# Designing a minibinder against Rhizopus Spc24

The target was Spc24 from the fungus Rhizopus, a subunit of the Ndc80 complex that links kinetochores to spindle microtubules.

Target sequence: MSEEEDKRFADLPQVEQLLEDFKALKILKEIEETQRNIDHEMQEYEQRHVEQLQSSQSELERLKAKEANVIEEYKIMLERDKQTKLGNESMEENIQQLDVQIAELQREKESLMKQVQALREEEFSPTNIPSTELTLALFEGLGVKPVMEDGQVKKLILETQDKSNSCIFDVTERSASYNTSFIWKFLAKGLDE

Starting minibinder, 63 residues: EMEWNIRQVRERVTPTGKIFHKRGLSDEKLRDATLRVIAVLLPEMSEEESAALADEIMRLVRS

Backbone model:
């Protein structure tokens, strides 16, 4: 009886060892897979936090740039306001200086006008009328008013006594005799119809 | 013609002369100005005739 049958079943411890070795290998594979999964999750976790940190750093730098821009705009506005205030003060000083000058010129104008009026009143004294003015007044009473051009009498304004007719007569075109005759003929028109 | 012109000078100078006479203008100044007007407008009058007309105008101015 049969050591050979017992030898056939001598292999049971070897089969159990293979099963235990297979179970151990399976556990090692599960450990490796779990480790890879943990590493993957940690890498994803780190990646998300790196991305969040980069996003926060980018936002911080954006806000710093915006703050710098606002501060620079504020400084520009302050400088512009300062320059405007200085310009306004300068213009106010100029206006004050001009007002003083206007007042001085007005006083000088008034003083000169008084002097001119006093001189005219002396000049129009009945005893001091210039000979030329007197002569012109007599001519105007006759209806003969000379017109000066280039410092010479070139034309006369003739007016009849009743003021019904007037003309402008050029004295340079004809002889003195003709001019005198024309003047008298014209002045006579207003007397007879 | 000439007589009409003389009359016009006498009649139209006298009112203006009266105005200046009332203002106190000297008779000599007014007479001299009247003579100048006569010389310009009545150039054909003699010196004697012009003086007579000016003296007549001065009499009318004073009246």
């Amino acid at each position: 009886m049969s050591e050979e049958e017992d030898k056939r079943f001598a292999d049971l411890p070897q089969v159990e060892q293979l099963l235990e070795d297979f179970k151990a290998l399976k556990i090692l594979k599960e450990i490796e897979e779990t480790q890879r999964n943990i590493d993957h999750e940690m890498q994803e976790y780190e990646q998300r936090h790196v991305e969040q940190l980069q996003s926060s750093q980018s936002e911080l730098e954006r806000l710093k740039a915006k703050e710098a821009n606002v501060i620079e705009e504020y400084k520009i506005m302050l400088e512009r306001d300062k320059q405007t205030k200085l310009g306004n003060e300068s213009m106010e000083e100029n206006i004050q200086q001009l007002d003083v000058q206007i007042a001085e010129l007005q006083r000088e104008k008034e003083s000169l006008m008084k002097q001119v009026q006093a001189l005219r009143e002396e000049e129009f004294s009945p005893t001091n009328i210039p000979s030329t003015e007197l002569t012109l007044a007599l001519f105007e009473g006759l209806g003969v008013k000379p017109v000066m051009e280039d410092g010479q009498v070139k034309k006369l304004i003739l007016e009849t006594q009743d003021k019904s007719n007037s003309c402008i007569f050029d004295v340079t075109e004809r002889s003195a005799s003709y001019n005198t005759s024309f003047i008298w003929k014209f002045l006579a028109k207003g007397l007879d119809e | 013609e000439m007589e009409w012109n003389i009359r016009q000078v006498r009649e139209r100078v006298t009112p203006t002369g009266k105005i200046f006479h009332k203002r106190g203008l000297s008779d000599e100044k007014l007479r001299d100005a009247t003579l100048r007007v006569i010389a310009v407008l009545l150039p054909e009058m003699s010196e004697e005739e012009s003086a007579a007309l000016a003296d007549e105008i001065m009499r009318l101015v004073r009246s």

The site on the target was largely hydrophobic. One helical stretch supplied L134, A137, L138, F139 and L142, along with the polar S131 and T135. Another supplied T180, W184, L187 and A188, and nearby loops added I129, Q161 and L191. The binder faced this surface with its first two helices.

All structures and binding outcomes described here were computed rather than measured. Each variant was made from the baseline, meaning the best design up to that point, and compared with it.

## K29R/A33K

Both edits fell in binder helix 2, where K29 grazed the target's T127–I129 loop and L134, and A33 rested against L134. Modelled with the target, the variant seemed a weaker binder and was dropped. It had no reliable pose. Lysine may have crowded L134, but the two effects could not be separated.

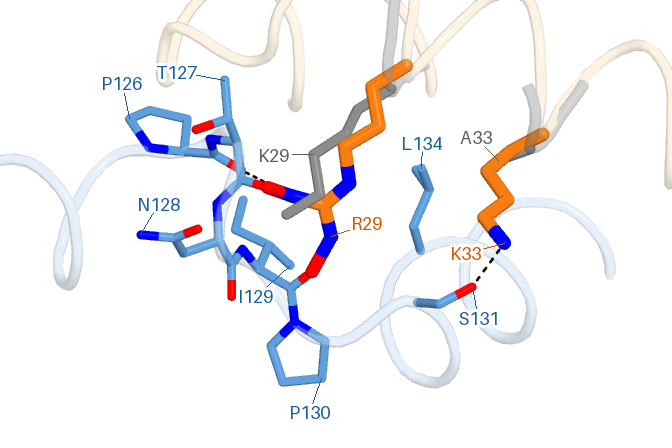
K29R/A33K near target I129 and L134, with old side chains in gray, new ones in orange and target residues in blue. These views use one predicted model apiece and draw its polar contacts as dashes; some don't hold up in repeat predictions, and the text doesn't count them.

## T16S

This edit removed a methyl group from T16 in binder helix 1, which touched target A137 and L138. Applied to the baseline, it was predicted to disfavor binding, so threonine stayed. The complex could not be modelled confidently, but the methyl plausibly provided useful nonpolar contact.

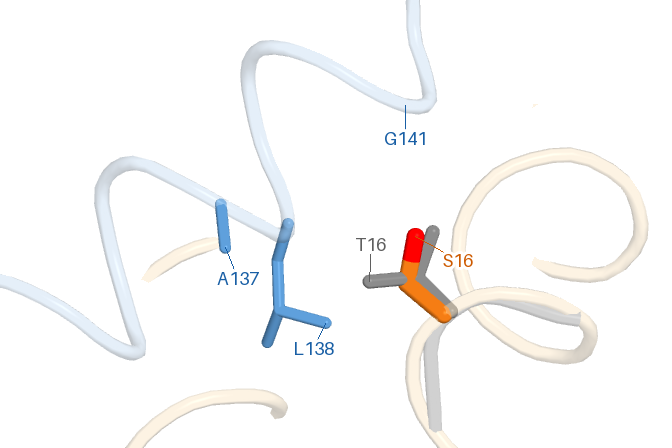
T16S laid onto the baseline's pose, beside target A137, L138 and G141.

## Q8M

Methionine replaced Q8 in binder helix 1, which lay against target W184. The expected effect on affinity was detrimental, and the baseline stood. No dependable pose emerged to explain why, though hydrophobicity alone was apparently not enough here.

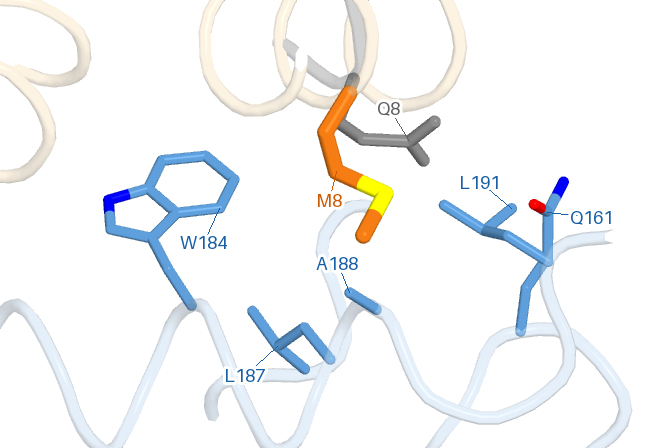
Q8M near target Q161, W184 and L191.

## L25V

L25, in the loop between the binder's first two helices, contacted target L134. Shortening it to valine gave a better predicted binder, which became the baseline. V25 met target I129 instead, while binder T16 lost its contact with A137. The compact, branched side chain may have fitted the target's loop more comfortably.

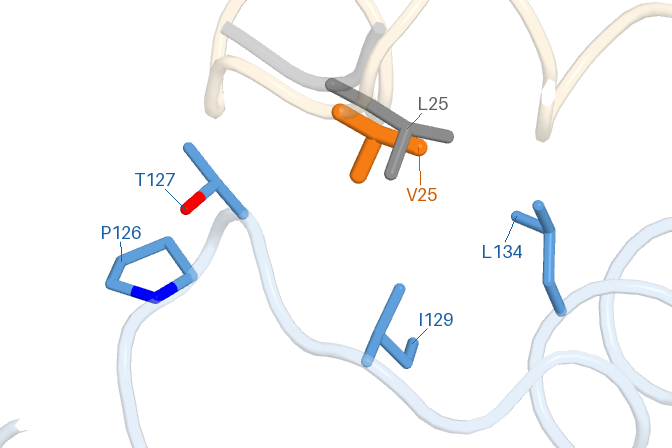
L25V beside target I129 and L134.

## E1S/W4R

The binder's terminal E1 had no lasting target contact, whereas W4 in helix 1 lay across target W184, A188 and L191. With serine and arginine in their places, computed binding improved, and both edits were carried forward.

S1 still had no stable partner, and R4 kept only A188. Elsewhere, binder Q8 gained target L191 and binder L30 gained L138. A more positive terminus may have suited the target's acidic D192 and E193, although neither edit could be credited alone.

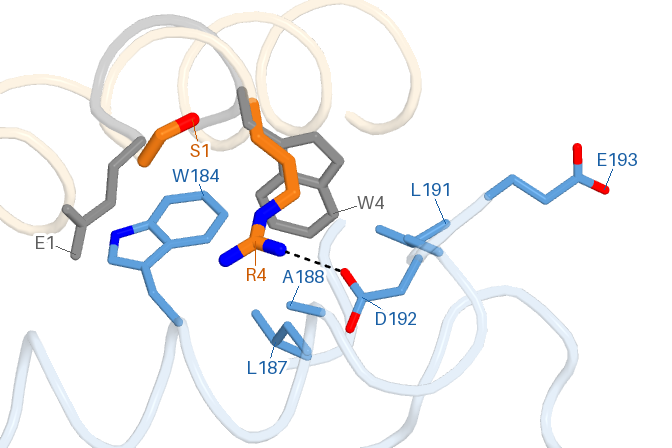
E1S/W4R near target W184, A188, L191, D192 and E193.

## Q8I

Binder Q8, now touching target W184 and L191, was changed to isoleucine. The prediction for binding was neutral, and glutamine was retained. I8 kept those contacts and added A188, and binder R12 hydrogen-bonded to the backbone of target L187. Binder L30 lost L138, however, so gains and losses may have cancelled.

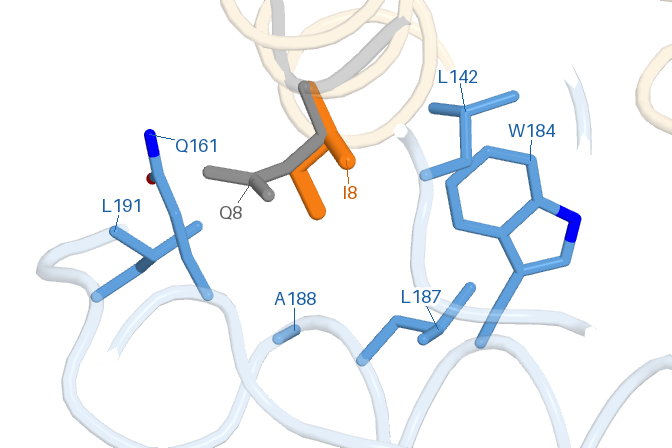
Q8I beside target W184, A188 and L191.

## A33L

This edit enlarged A33, the binder helix 2 residue seated against target L134. In the modelled complex, the variant appeared a far weaker binder and was discarded. No trustworthy pose was obtained. As with the earlier lysine, the likely difficulty was too little room for a large side chain between closely apposed helices.

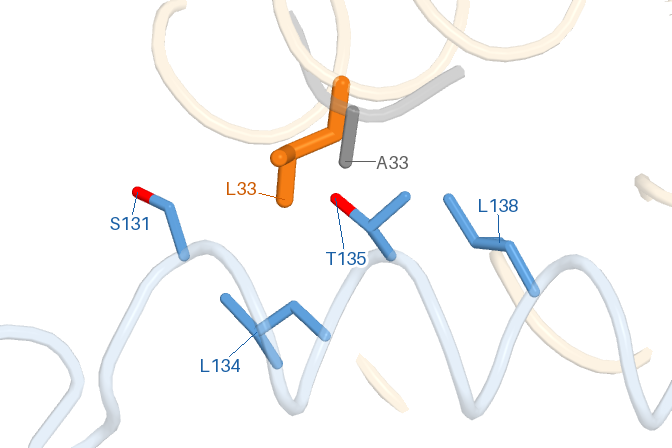
A33L among target S131, L134, T135 and L138.

## N5L

Leucine replaced N5 in binder helix 1, another neighbor of target W184. The edit was predicted to disfavor binding strongly and was not kept. The pose was too uncertain to show a cause. Perhaps asparagine's flat, polar amide fitted beside the indole ring where the bulkier leucine could not.

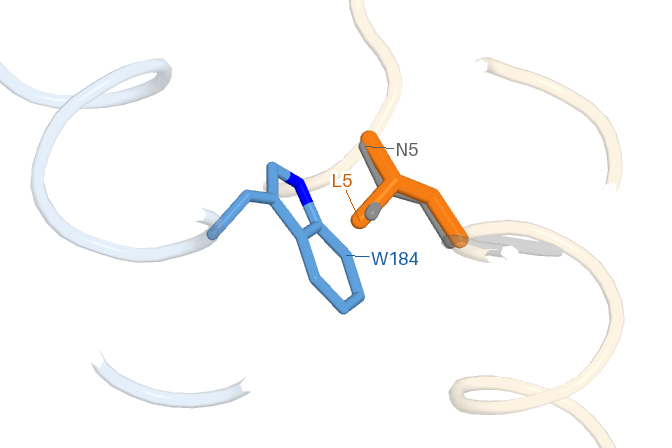
N5L laid onto the baseline's pose, next to target W184.

## P15K

P15 sat within binder helix 1 and made no sustained target contact. The computed effect of lysine on affinity was beneficial, and P15K joined the baseline.

K15 also had no regular partner, and binder R12 lost its hydrogen bond to the backbone of target L142, so contacts did not explain the gain. Proline lacks the amide hydrogen needed for helical hydrogen bonding, and replacing it probably steadied the helix.

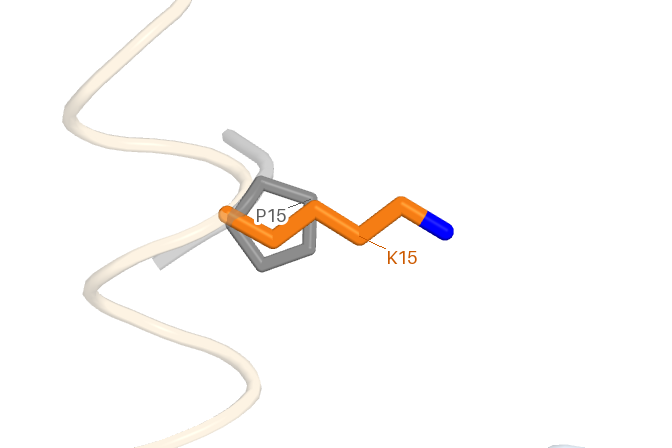
P15K, with no target residue close enough to be drawn.

## Q8Y

Binder Q8, still against target W184 and L191, was next changed to tyrosine. This made a better predicted binder and became the baseline.

Y8 preserved both contacts, reached target L142 and Q161, and hydrogen-bonded to the L142 backbone. A rigid ring tipped with a hydroxyl probably satisfied both the nonpolar and polar parts of this patch, which neither methionine nor isoleucine could do.

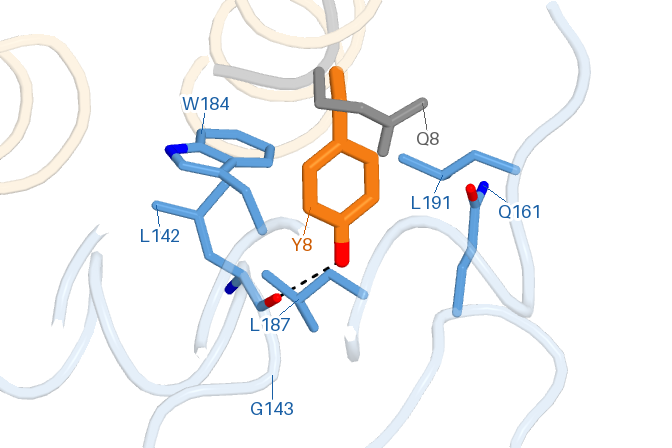
Q8Y among target L142, Q161, W184 and L191.

## K29N

By this stage K29 in binder helix 2 formed a hydrogen bond to the backbone of target I129. With asparagine there, predicted binding held steady, and the baseline kept lysine. N29 lost the bond and only brushed target L134, suggesting that the bond contributed little.

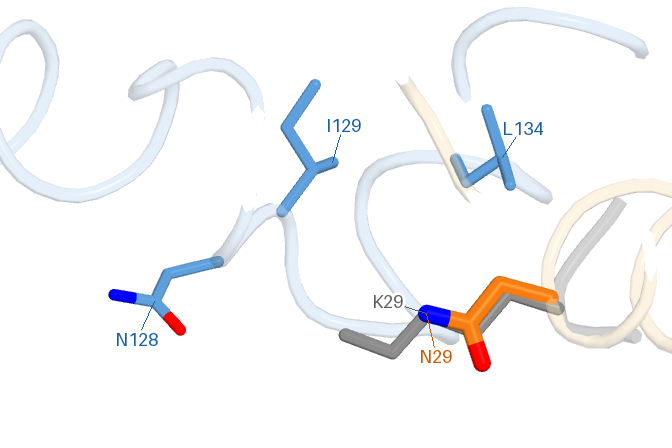
K29N near target N128, I129 and L134.

## R36N/V40Y

In binder helix 2, R36 hydrogen-bonded to target S131 and T135, and V40 leaned on F139. The pair of edits was evaluated as neutral for predicted binding and was not adopted.

N36 gave up those bonds and merely skimmed T135 and F139, while Y40 stayed against F139. Either the bonds mattered little or the larger ring made up for them.

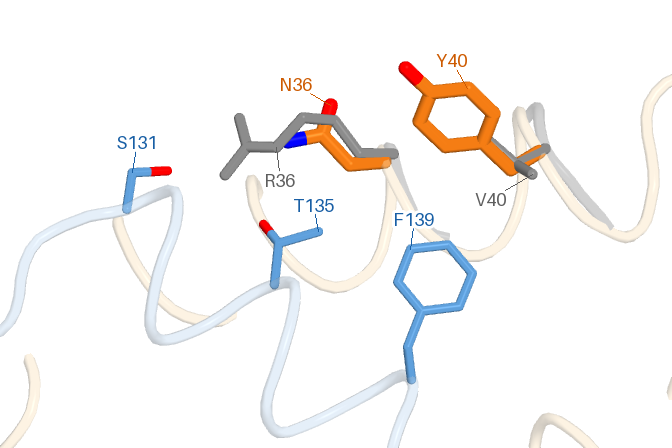
R36N/V40Y beside target S131, T135 and F139.

## Y8I/T16R

In binder helix 1, Y8 touched target L142, Q161, W184 and L191, and T16 touched L138. Modelled in complex, the double variant seemed a weaker binder and was set aside.

I8 retained only W184 and L191, losing the hydrogen bond to L142. R16 kept L138 and bonded to the A137 backbone. Binder R4 lost a contact with target L191, and binder R12 switched its hydrogen bond from the G141 backbone to Q161. Removing tyrosine was a plausible cause, but T16R may have contributed.

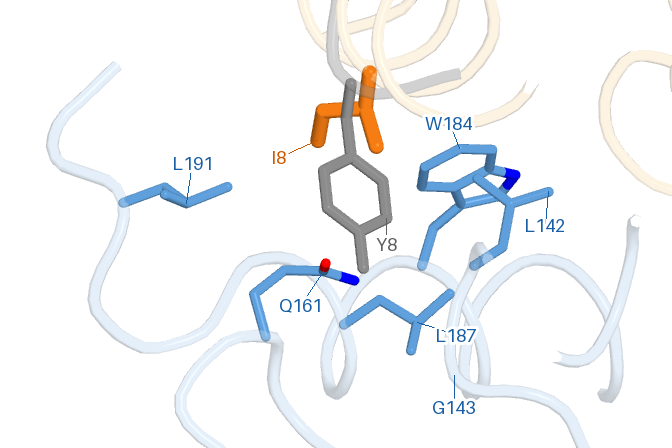
The Y8I edit of Y8I/T16R, near target L142, Q161, W184 and L191.

## Y8I/G17A

The same replacement of binder Y8 was paired with alanine at G17, a helix 1 residue in faint contact with target L138. Together they were expected to disfavor binding, and the baseline remained.

I8 touched target W184, A188 and L191 but lost L142 and Q161, while A17 stayed at the margin of L138. Binder R4 and R12 changed contacts as in the previous variant. The shared pattern pointed toward the loss of tyrosine, without isolating it.

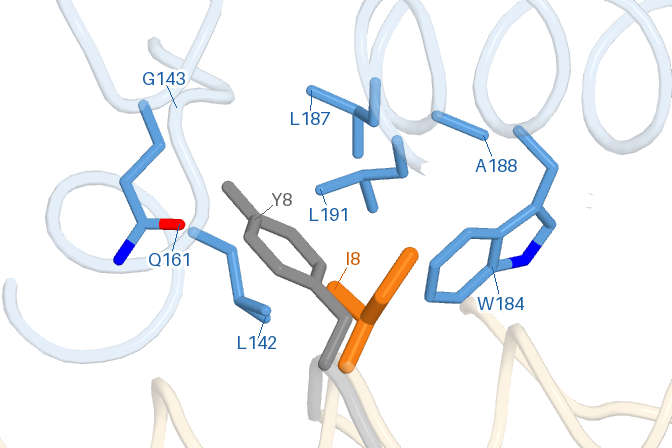
The Y8I edit of Y8I/G17A, near target L142, W184, A188 and L191.

## R12W

R12 in binder helix 1 hydrogen-bonded to the backbone of target G141 and lay along L142 and Q161. Tryptophan gave an equivalent predicted binder and was not carried forward. W12 kept only Q161, but binder Y8 gained a hydrogen bond to Q161 and a contact with target L187, which may have compensated.

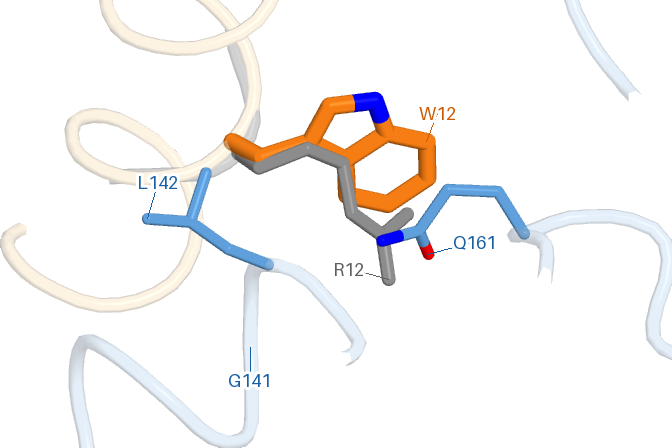
R12W beside target G141, L142 and Q161.

## The final design: E1S/W4R/Q8Y/P15K/L25V

The best design overall was the baseline reached with Q8Y. It was predicted to bind far better than the start, with a confidently modelled interface.

Final sequence: SMERNIRYVRERVTKTGKIFHKRGVSDEKLRDATLRVIAVLLPEMSEEESAALADEIMRLVRS

In this model the binder's N-terminus engaged the target's acidic end. Binder S1 hydrogen-bonded to target E193, R4 formed a salt bridge with E193, and R7 bonded to the D192 backbone.

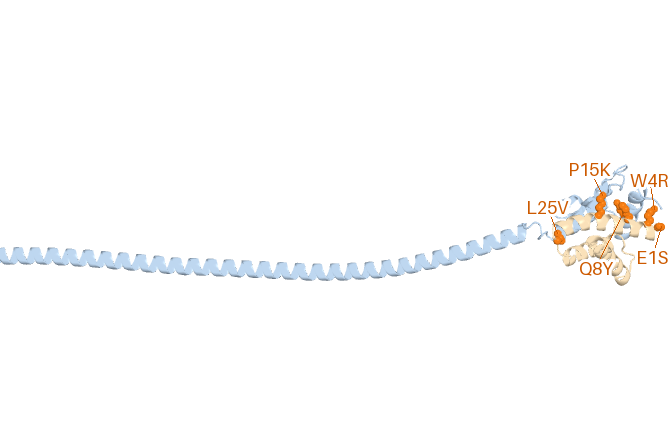
The final complex, with the target in pale blue, the binder in pale orange and side chains that differ from the start as orange spheres.

## What this target wants from a binder

The predictions favored two helices covering the target's hydrophobic surface. Binder N5, Y8, V9, L41 and L42 surrounded target W184, while V13, T16, F20, L30, A33, V37 and V40 covered the stretch from L134 to L142. Many of these positions were never varied, so their importance was inferred from contacts alone.

The preferred binder side chains were tyrosine at 8, for combined packing and hydrogen bonding, asparagine at 5, threonine at 16, a compact valine at 25 and a small alanine at 33. The models also favored lysine over proline at 15, and the S1/R4 pair near the target's acidic end. Positions 12 and 29, and 36 together with 40, tolerated the substitutions tried.

The predictions argued most strongly against leucine at 5 or 33, and also against trimming T16 to serine or placing a purely nonpolar side chain at 8 in place of tyrosine. Even on this hydrophobic site, they appeared to favor size and fit over added hydrophobicity.